User: The target is a bacterial enzyme, 2,3,4,5-tetrahydropyridine-2,6-dicarboxylate N-acetyltransferase, or possibly one domain of it.

Target sequence: MIKRLFLKLTFHILKTFLKPLDGRMPRFYMMGYNFILKMVGVKMNGLPRYISTQVRFDDFNKIYLSERVVISEKVILLTHDYSLTTGLIALNKKPDTDLAFKKEIHIGRNVFIGMGAIIMPGTIIHDNVVIGAGSVVRGTIDSDAVVIGNPAQIIGKLTEKALRWEQHMESSLIKKDRI

Starting binder, a 94-residue minibinder: GEFDRERYEELVREQDRQVERLERRSRNPEAARLLRRLLDILVEAFTANAEETARLARREGGDAGVDFFEFFVILILRLLTGLLIRFFASLVSS

What is the site like?

Reply: It is a largely hydrophobic helical surface, including the target's Phe6, Leu7, Leu14, Met31, Phe35 and Met39, with a loop around Leu47 and charged residues such as Lys38 and Glu67. The binder meets it with its second and third helices. All structures and outcomes here are computed, and none has been measured experimentally.

User: The first trial changes the binder's glutamate 60 to lysine. It rests on the target's Leu47, near the like charge of Glu67. What happens?

Reply: Predicted binding is unchanged. Lys60 keeps the Leu47 contact and forms a salt bridge with Glu67, but reversing this charge apparently brings little. The starting sequence remains the working design.

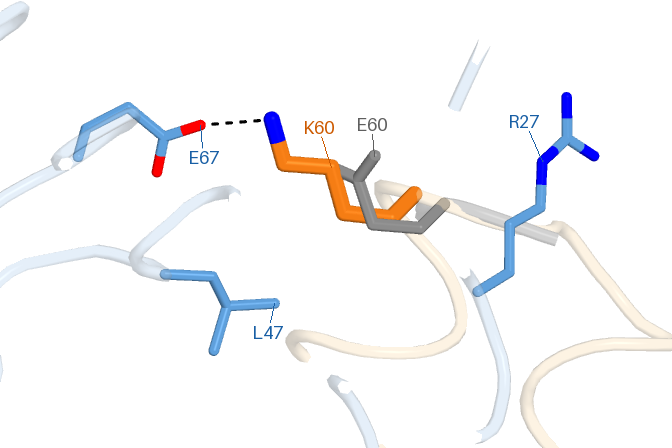
Glutamate 60 to lysine near Arg27, Leu47 and Glu67, with the old side chain gray, the new one orange and target residues blue. Each close-up shows one of several predicted models, with close polar atoms joined by dashes; only those that persist from model to model count as bonds in the text.

User: Next come arginine 37 to valine, alanine 64 to glycine, phenylalanine 69 to serine and phenylalanine 72 to tyrosine. On the target, Arg37 touches Ile2, Ala64 grazes Phe28, Phe69 meets Phe35, and Phe72 lies against Leu18, Gly32 and Ile36.

Reply: The modelled interface deteriorates sharply, leaving no reliable pose from which to read contacts. Removing one aromatic ring and adding a hydroxyl to another could disrupt hydrophobic packing, but no mutation can be blamed individually. All are dropped.

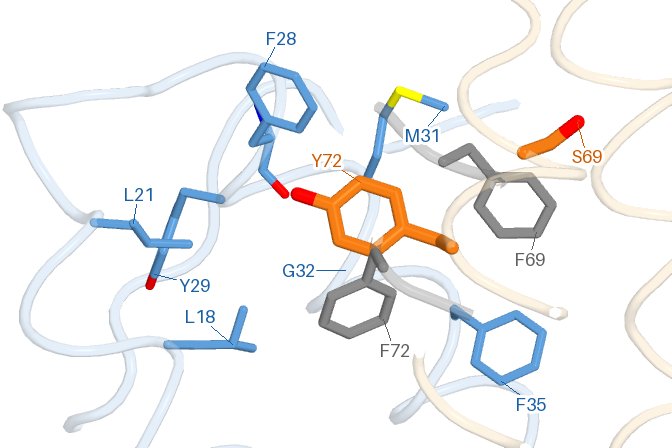
Phenylalanine 72 to tyrosine and phenylalanine 69 to serine, with target residues including Leu18, Gly32 and Phe35.

User: What about glutamate 52 to methionine? The glutamate forms a salt bridge with the target's Lys38.

Reply: The prediction stays about level, and the working design keeps glutamate. Met52 only brushes Lys38, and the binder's Ala45 loses the target's Leu7. The salt bridge seems dispensable.

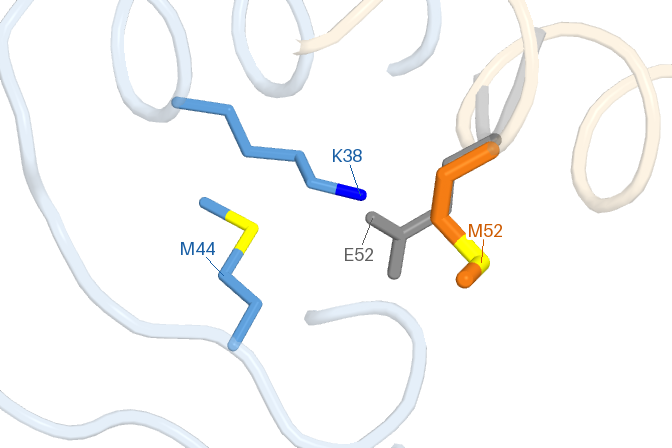
Glutamate 52 to methionine beside the target's Lys38 and Met44.

User: And alanine 45 to valine, where the second helix touches the target's Leu7?

Reply: The modelled interaction gets stronger, so Val45 enters the working design. It reaches the target's Met39 as well as Leu7, probably because its branched side chain fills hydrophobic space that alanine leaves open. Elsewhere, the binder's Glu44, Phe68 and Ile76 gain contacts with Lys3, Met31 and Phe35, respectively.

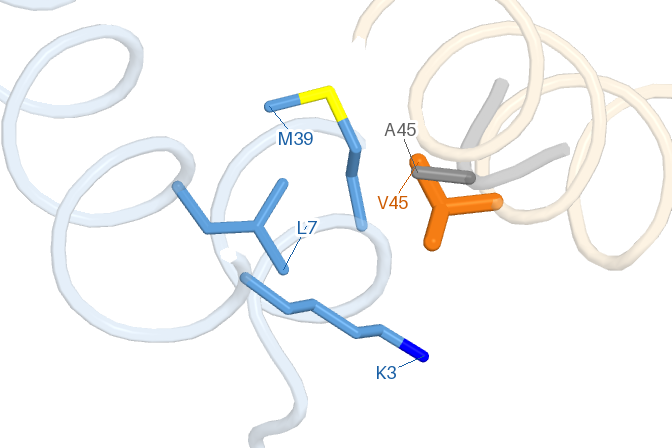
Alanine 45 to valine with the target's Lys3, Leu7 and Met39.

User: Leucine 11 to valine is in the binder's first helix, where the leucine has no lasting contact with the target.

Reply: This mutation is expected to help and is carried forward. Val11 makes no lasting contact either, so the contacts do not explain the gain.

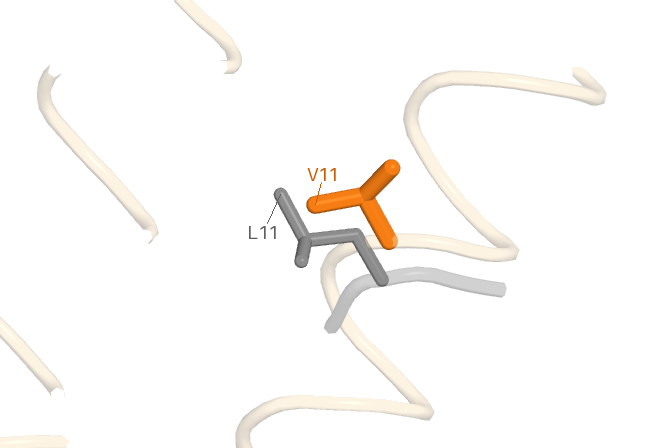
Leucine 11 to valine, with no target residue close enough to draw.

User: The next trial pairs arginine 59 to histidine with leucine 84 to phenylalanine. Arg59 has a salt bridge to the target's Glu67, and Leu84 sits against its Phe6.

Reply: Predicted binding is greatly reduced, and neither is kept. Phe84 still touches Phe6, while His59 has no stable partner on the target. Shorter and mostly uncharged, histidine may be unable to replace arginine, though this trial cannot separate the mutations.

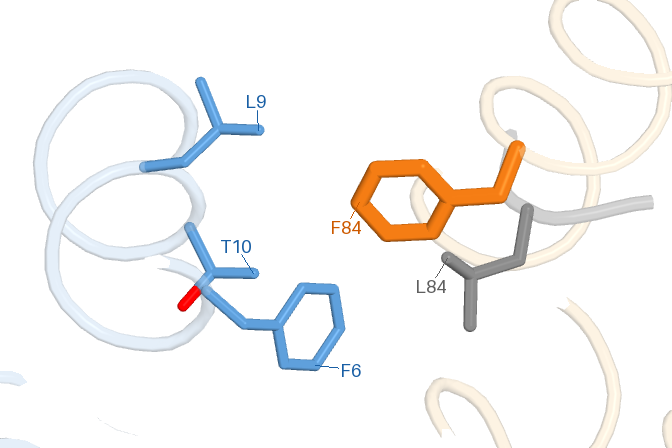
Leucine 84 to phenylalanine near the target's Phe6, Leu9 and Thr10.

User: What about glutamate 60 to glutamine with glycine 61 to aspartate? Glu60 still lies on the target's Leu47 near Glu67, and Gly61 skims its Arg27 and Met31.

Reply: The modelled interface improves, and both join the working design. Gln60 hydrogen-bonds to the backbone of Leu47, while Asp61 just grazes Met31. The binder's Arg59 gains a hydrogen bond to the target's Asn45 backbone, and Phe68 and Phe69 pick up Arg27 and Met31, respectively, though Phe46 loses Met39. Since lysine at 60 makes no difference, backbone bonding is a likelier explanation than charge relief alone, but the credit belongs to the pair.

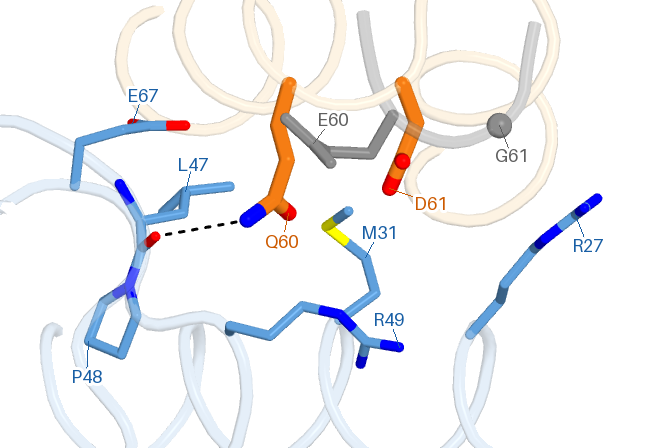
Glutamate 60 to glutamine and glycine 61 to aspartate, with target residues including Arg27, Met31, Leu47 and Glu67.

User: Now aspartate 4 to asparagine and glycine 82 to arginine, in the first and third helices. Neither original residue consistently touches the target.

Reply: Predicted binding holds steady, so the pair is set aside. The replacements form no steady contacts either, which may be why they matter little.

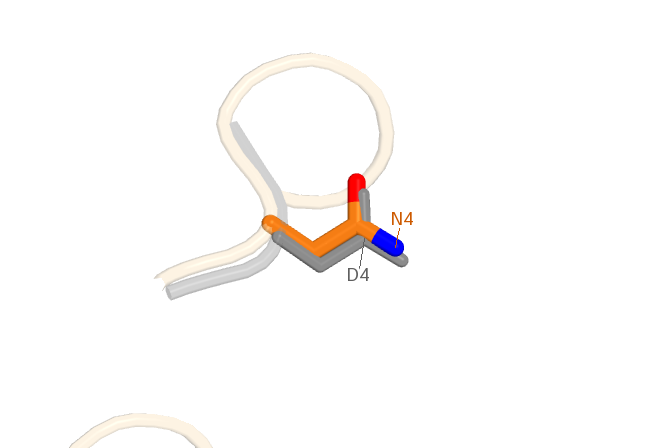
Aspartate 4 to asparagine, with no target residue within drawing range.

User: Suppose those same mutations come with tyrosine 8 to arginine and asparagine 49 to alanine. Of the old residues, only Asn49 has a steady contact, with the target's Phe35.

Reply: The set is expected to help, and all four are carried forward. Ala49 nestles against the target's Phe35, Lys38 and Met39, while the others stay off the interface. The binder's Phe46 gains Thr10 and Met39, and Ala50 takes over from Thr53 on Phe35, although the salt bridges from Glu44 and Glu52 disappear.

The previous trial points toward Arg8 or Ala49 as the cause. A small nonpolar residue at 49 plausibly lets the helix settle closer, but it is not isolated here.

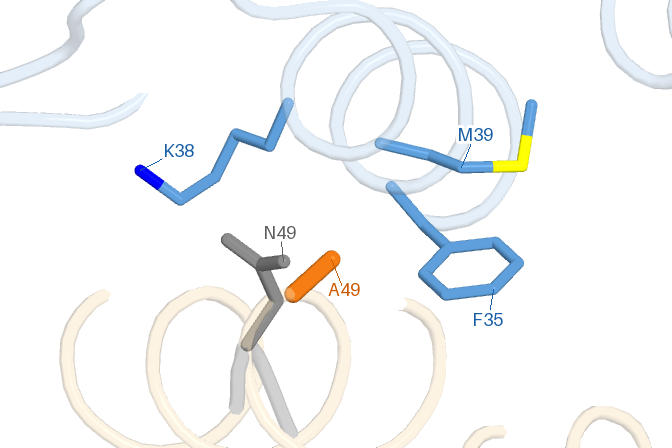
Asparagine 49 to alanine among the target's Phe35, Lys38 and Met39.

User: Then what does alanine 49 to phenylalanine do at that spot against the target's Phe35, Lys38 and Met39?

Reply: The modelled interaction gets much weaker, and the pose shifts. Phe49 now meets the target's Leu14, Phe17, Leu18, Gly32, Phe35 and Ile36, while the binder's Ile41 and Val45 lose Leu7, and Phe46 loses Thr10. The ring is probably too bulky for the original fit, and its new contacts do not compensate. Alanine stays.

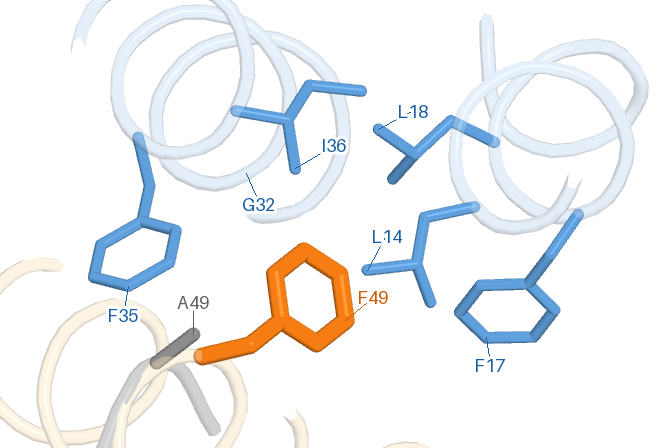
Alanine 49 to phenylalanine, with the old binder laid onto the new pose, near target residues including Leu14, Phe17, Leu18 and Phe35.

User: How about leucine 42 to methionine? The leucine leans on the target's Phe6.

Reply: There is no appreciable change in predicted binding. Met42 also contacts Phe6, suggesting that either similarly sized hydrophobic chain serves. Leucine is retained.

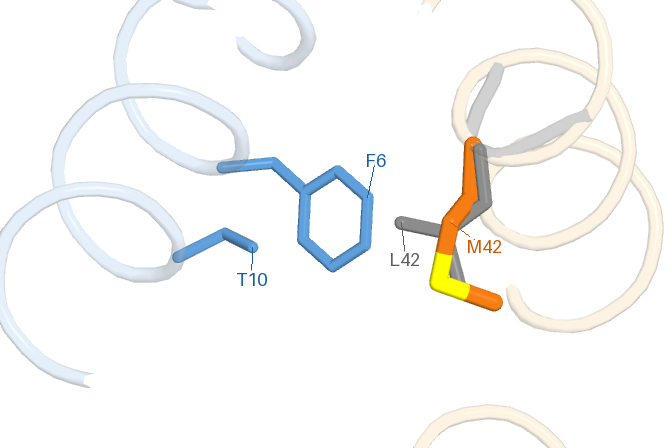
Leucine 42 to methionine beside the target's Phe6 and Thr10.

User: Alanine 57 to leucine alters a residue in light contact with the target's Arg27, Met31 and Leu47.

Reply: The modelled interface is about as good as before, so alanine remains. Leu57 packs against Met31 and Leu47, but the binder's Thr53 loses Leu47, Val66 loses Met31, and Gly62 loses its backbone hydrogen bond with Arg27. Gains and losses may cancel.

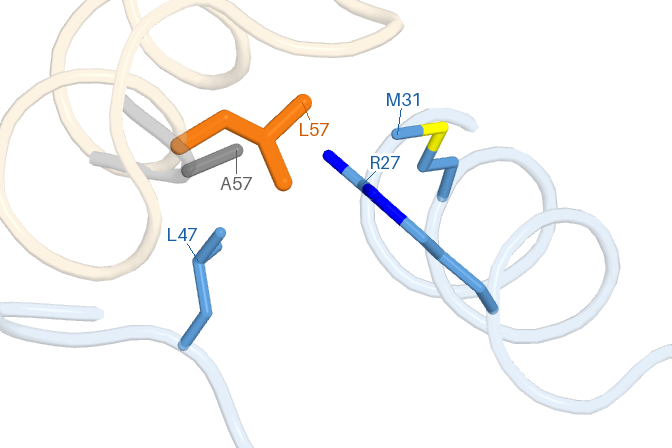
Alanine 57 to leucine with the target's Arg27, Met31 and Leu47.

User: What does leucine 84 to phenylalanine do alone, at its contact with the target's Phe6?

Reply: Predicted binding is essentially unchanged, and the mutation is not adopted. Phe84 keeps that contact, while the binder's Thr53 gains Phe35 and Leu80 gains Leu14. This tolerance points to His59 as the likely cause of the earlier decline, although the working design has changed since then.

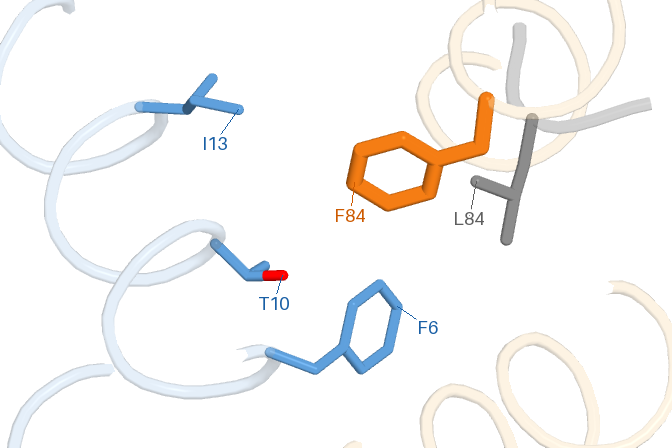
Leucine 84 to phenylalanine with the target's Phe6, Thr10 and Ile13.

User: And alanine 57 to glutamine, where alanine skims the target's Arg27, Met31 and Leu47?

Reply: It is expected neither to help nor to hurt, so Ala57 stays. Gln57 lies against Met31 and Leu47, and the binder's Asp61 gains a backbone hydrogen bond with Arg27, but Val66 loses Met31 and Ile76 loses Leu14. This position seems to accept larger side chains, polar or not, without benefiting.

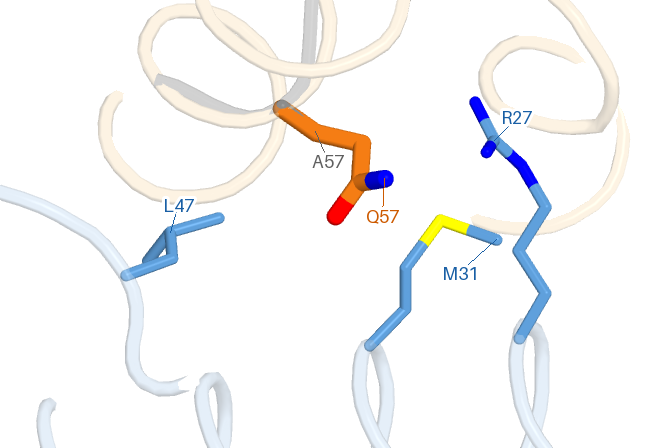
Alanine 57 to glutamine near the target's Arg27, Met31 and Leu47.

User: What about alanine 49 to aspartate, again starting from contacts with the target's Phe35, Lys38 and Met39?

Reply: The modelled interaction gets weaker, and aspartate is not kept. Asp49 holds only Phe35, with no salt bridge to Lys38. The binder's Ala57 gains Met31, but Phe46 loses Met39, Leu56 loses Gly46, and Arg59 loses its bond to the Asn45 backbone. Stripping water from a carboxylate against a hydrophobic patch is probably costly.

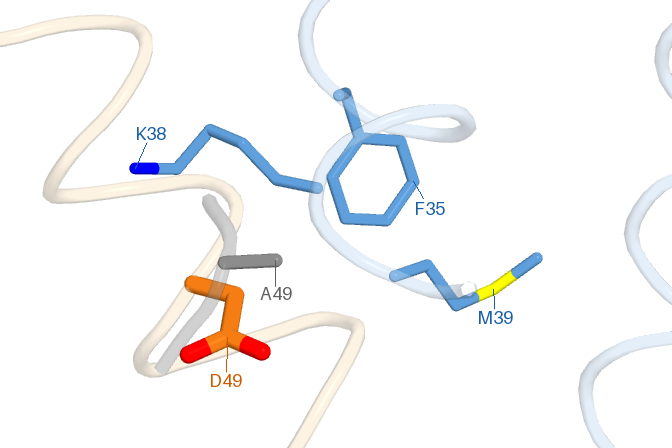
Alanine 49 to aspartate beside the target's Phe35, Lys38 and Met39.

User: Which design comes out best overall?

Reply: The working design from the ninth trial, carrying Asn4, Arg8, Val11, Val45, Ala49, Gln60, Asp61 and Arg82. Its predicted binding is greatly improved over the start, and its interface is modelled with confidence.

Final sequence: GEFNRERREEVVREQDRQVERLERRSRNPEAARLLRRLLDILVEVFTAAAEETARLARRQDGDAGVDFFEFFVILILRLLTRLLIRFFASLVSS

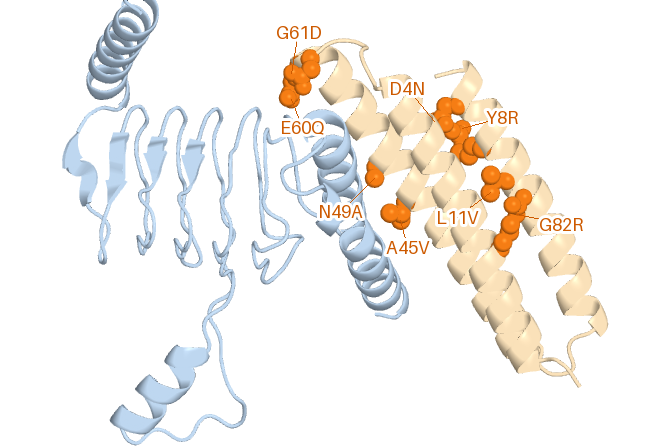
The whole final complex, with the target pale blue, the binder pale orange and side chains that differ from the start as orange spheres.

User: So what does this target want from a binder?

Reply: The predictions favor a close-fitting hydrophobic face. The binder's Leu38, Ile41, Leu42 and Leu84 cover the target's Phe6, with methionine tolerated at 42 and phenylalanine at 84. Position 45 favors valine over alanine against the target's Leu7 and Met39. The binder's Phe46, Ala49, Ala50, Phe69 and Val73 surround the target's Phe35, and 49 does best small and nonpolar.

Polar groups suit the edge. In the final model, the binder's Arg59 and Gln60 hydrogen-bond to the target's loop backbone at Asn45 and Leu47, while its Asp61 forms a salt bridge with the target's Arg27.

The predictions argue against a bulky ring or negative charge at binder position 49. Less certainly, because these mutations come in groups, they discourage histidine at 59 and more polar replacements for Phe69 and Phe72. Extra bulk at 57 and a charge reversal at 60 bring no predicted gain.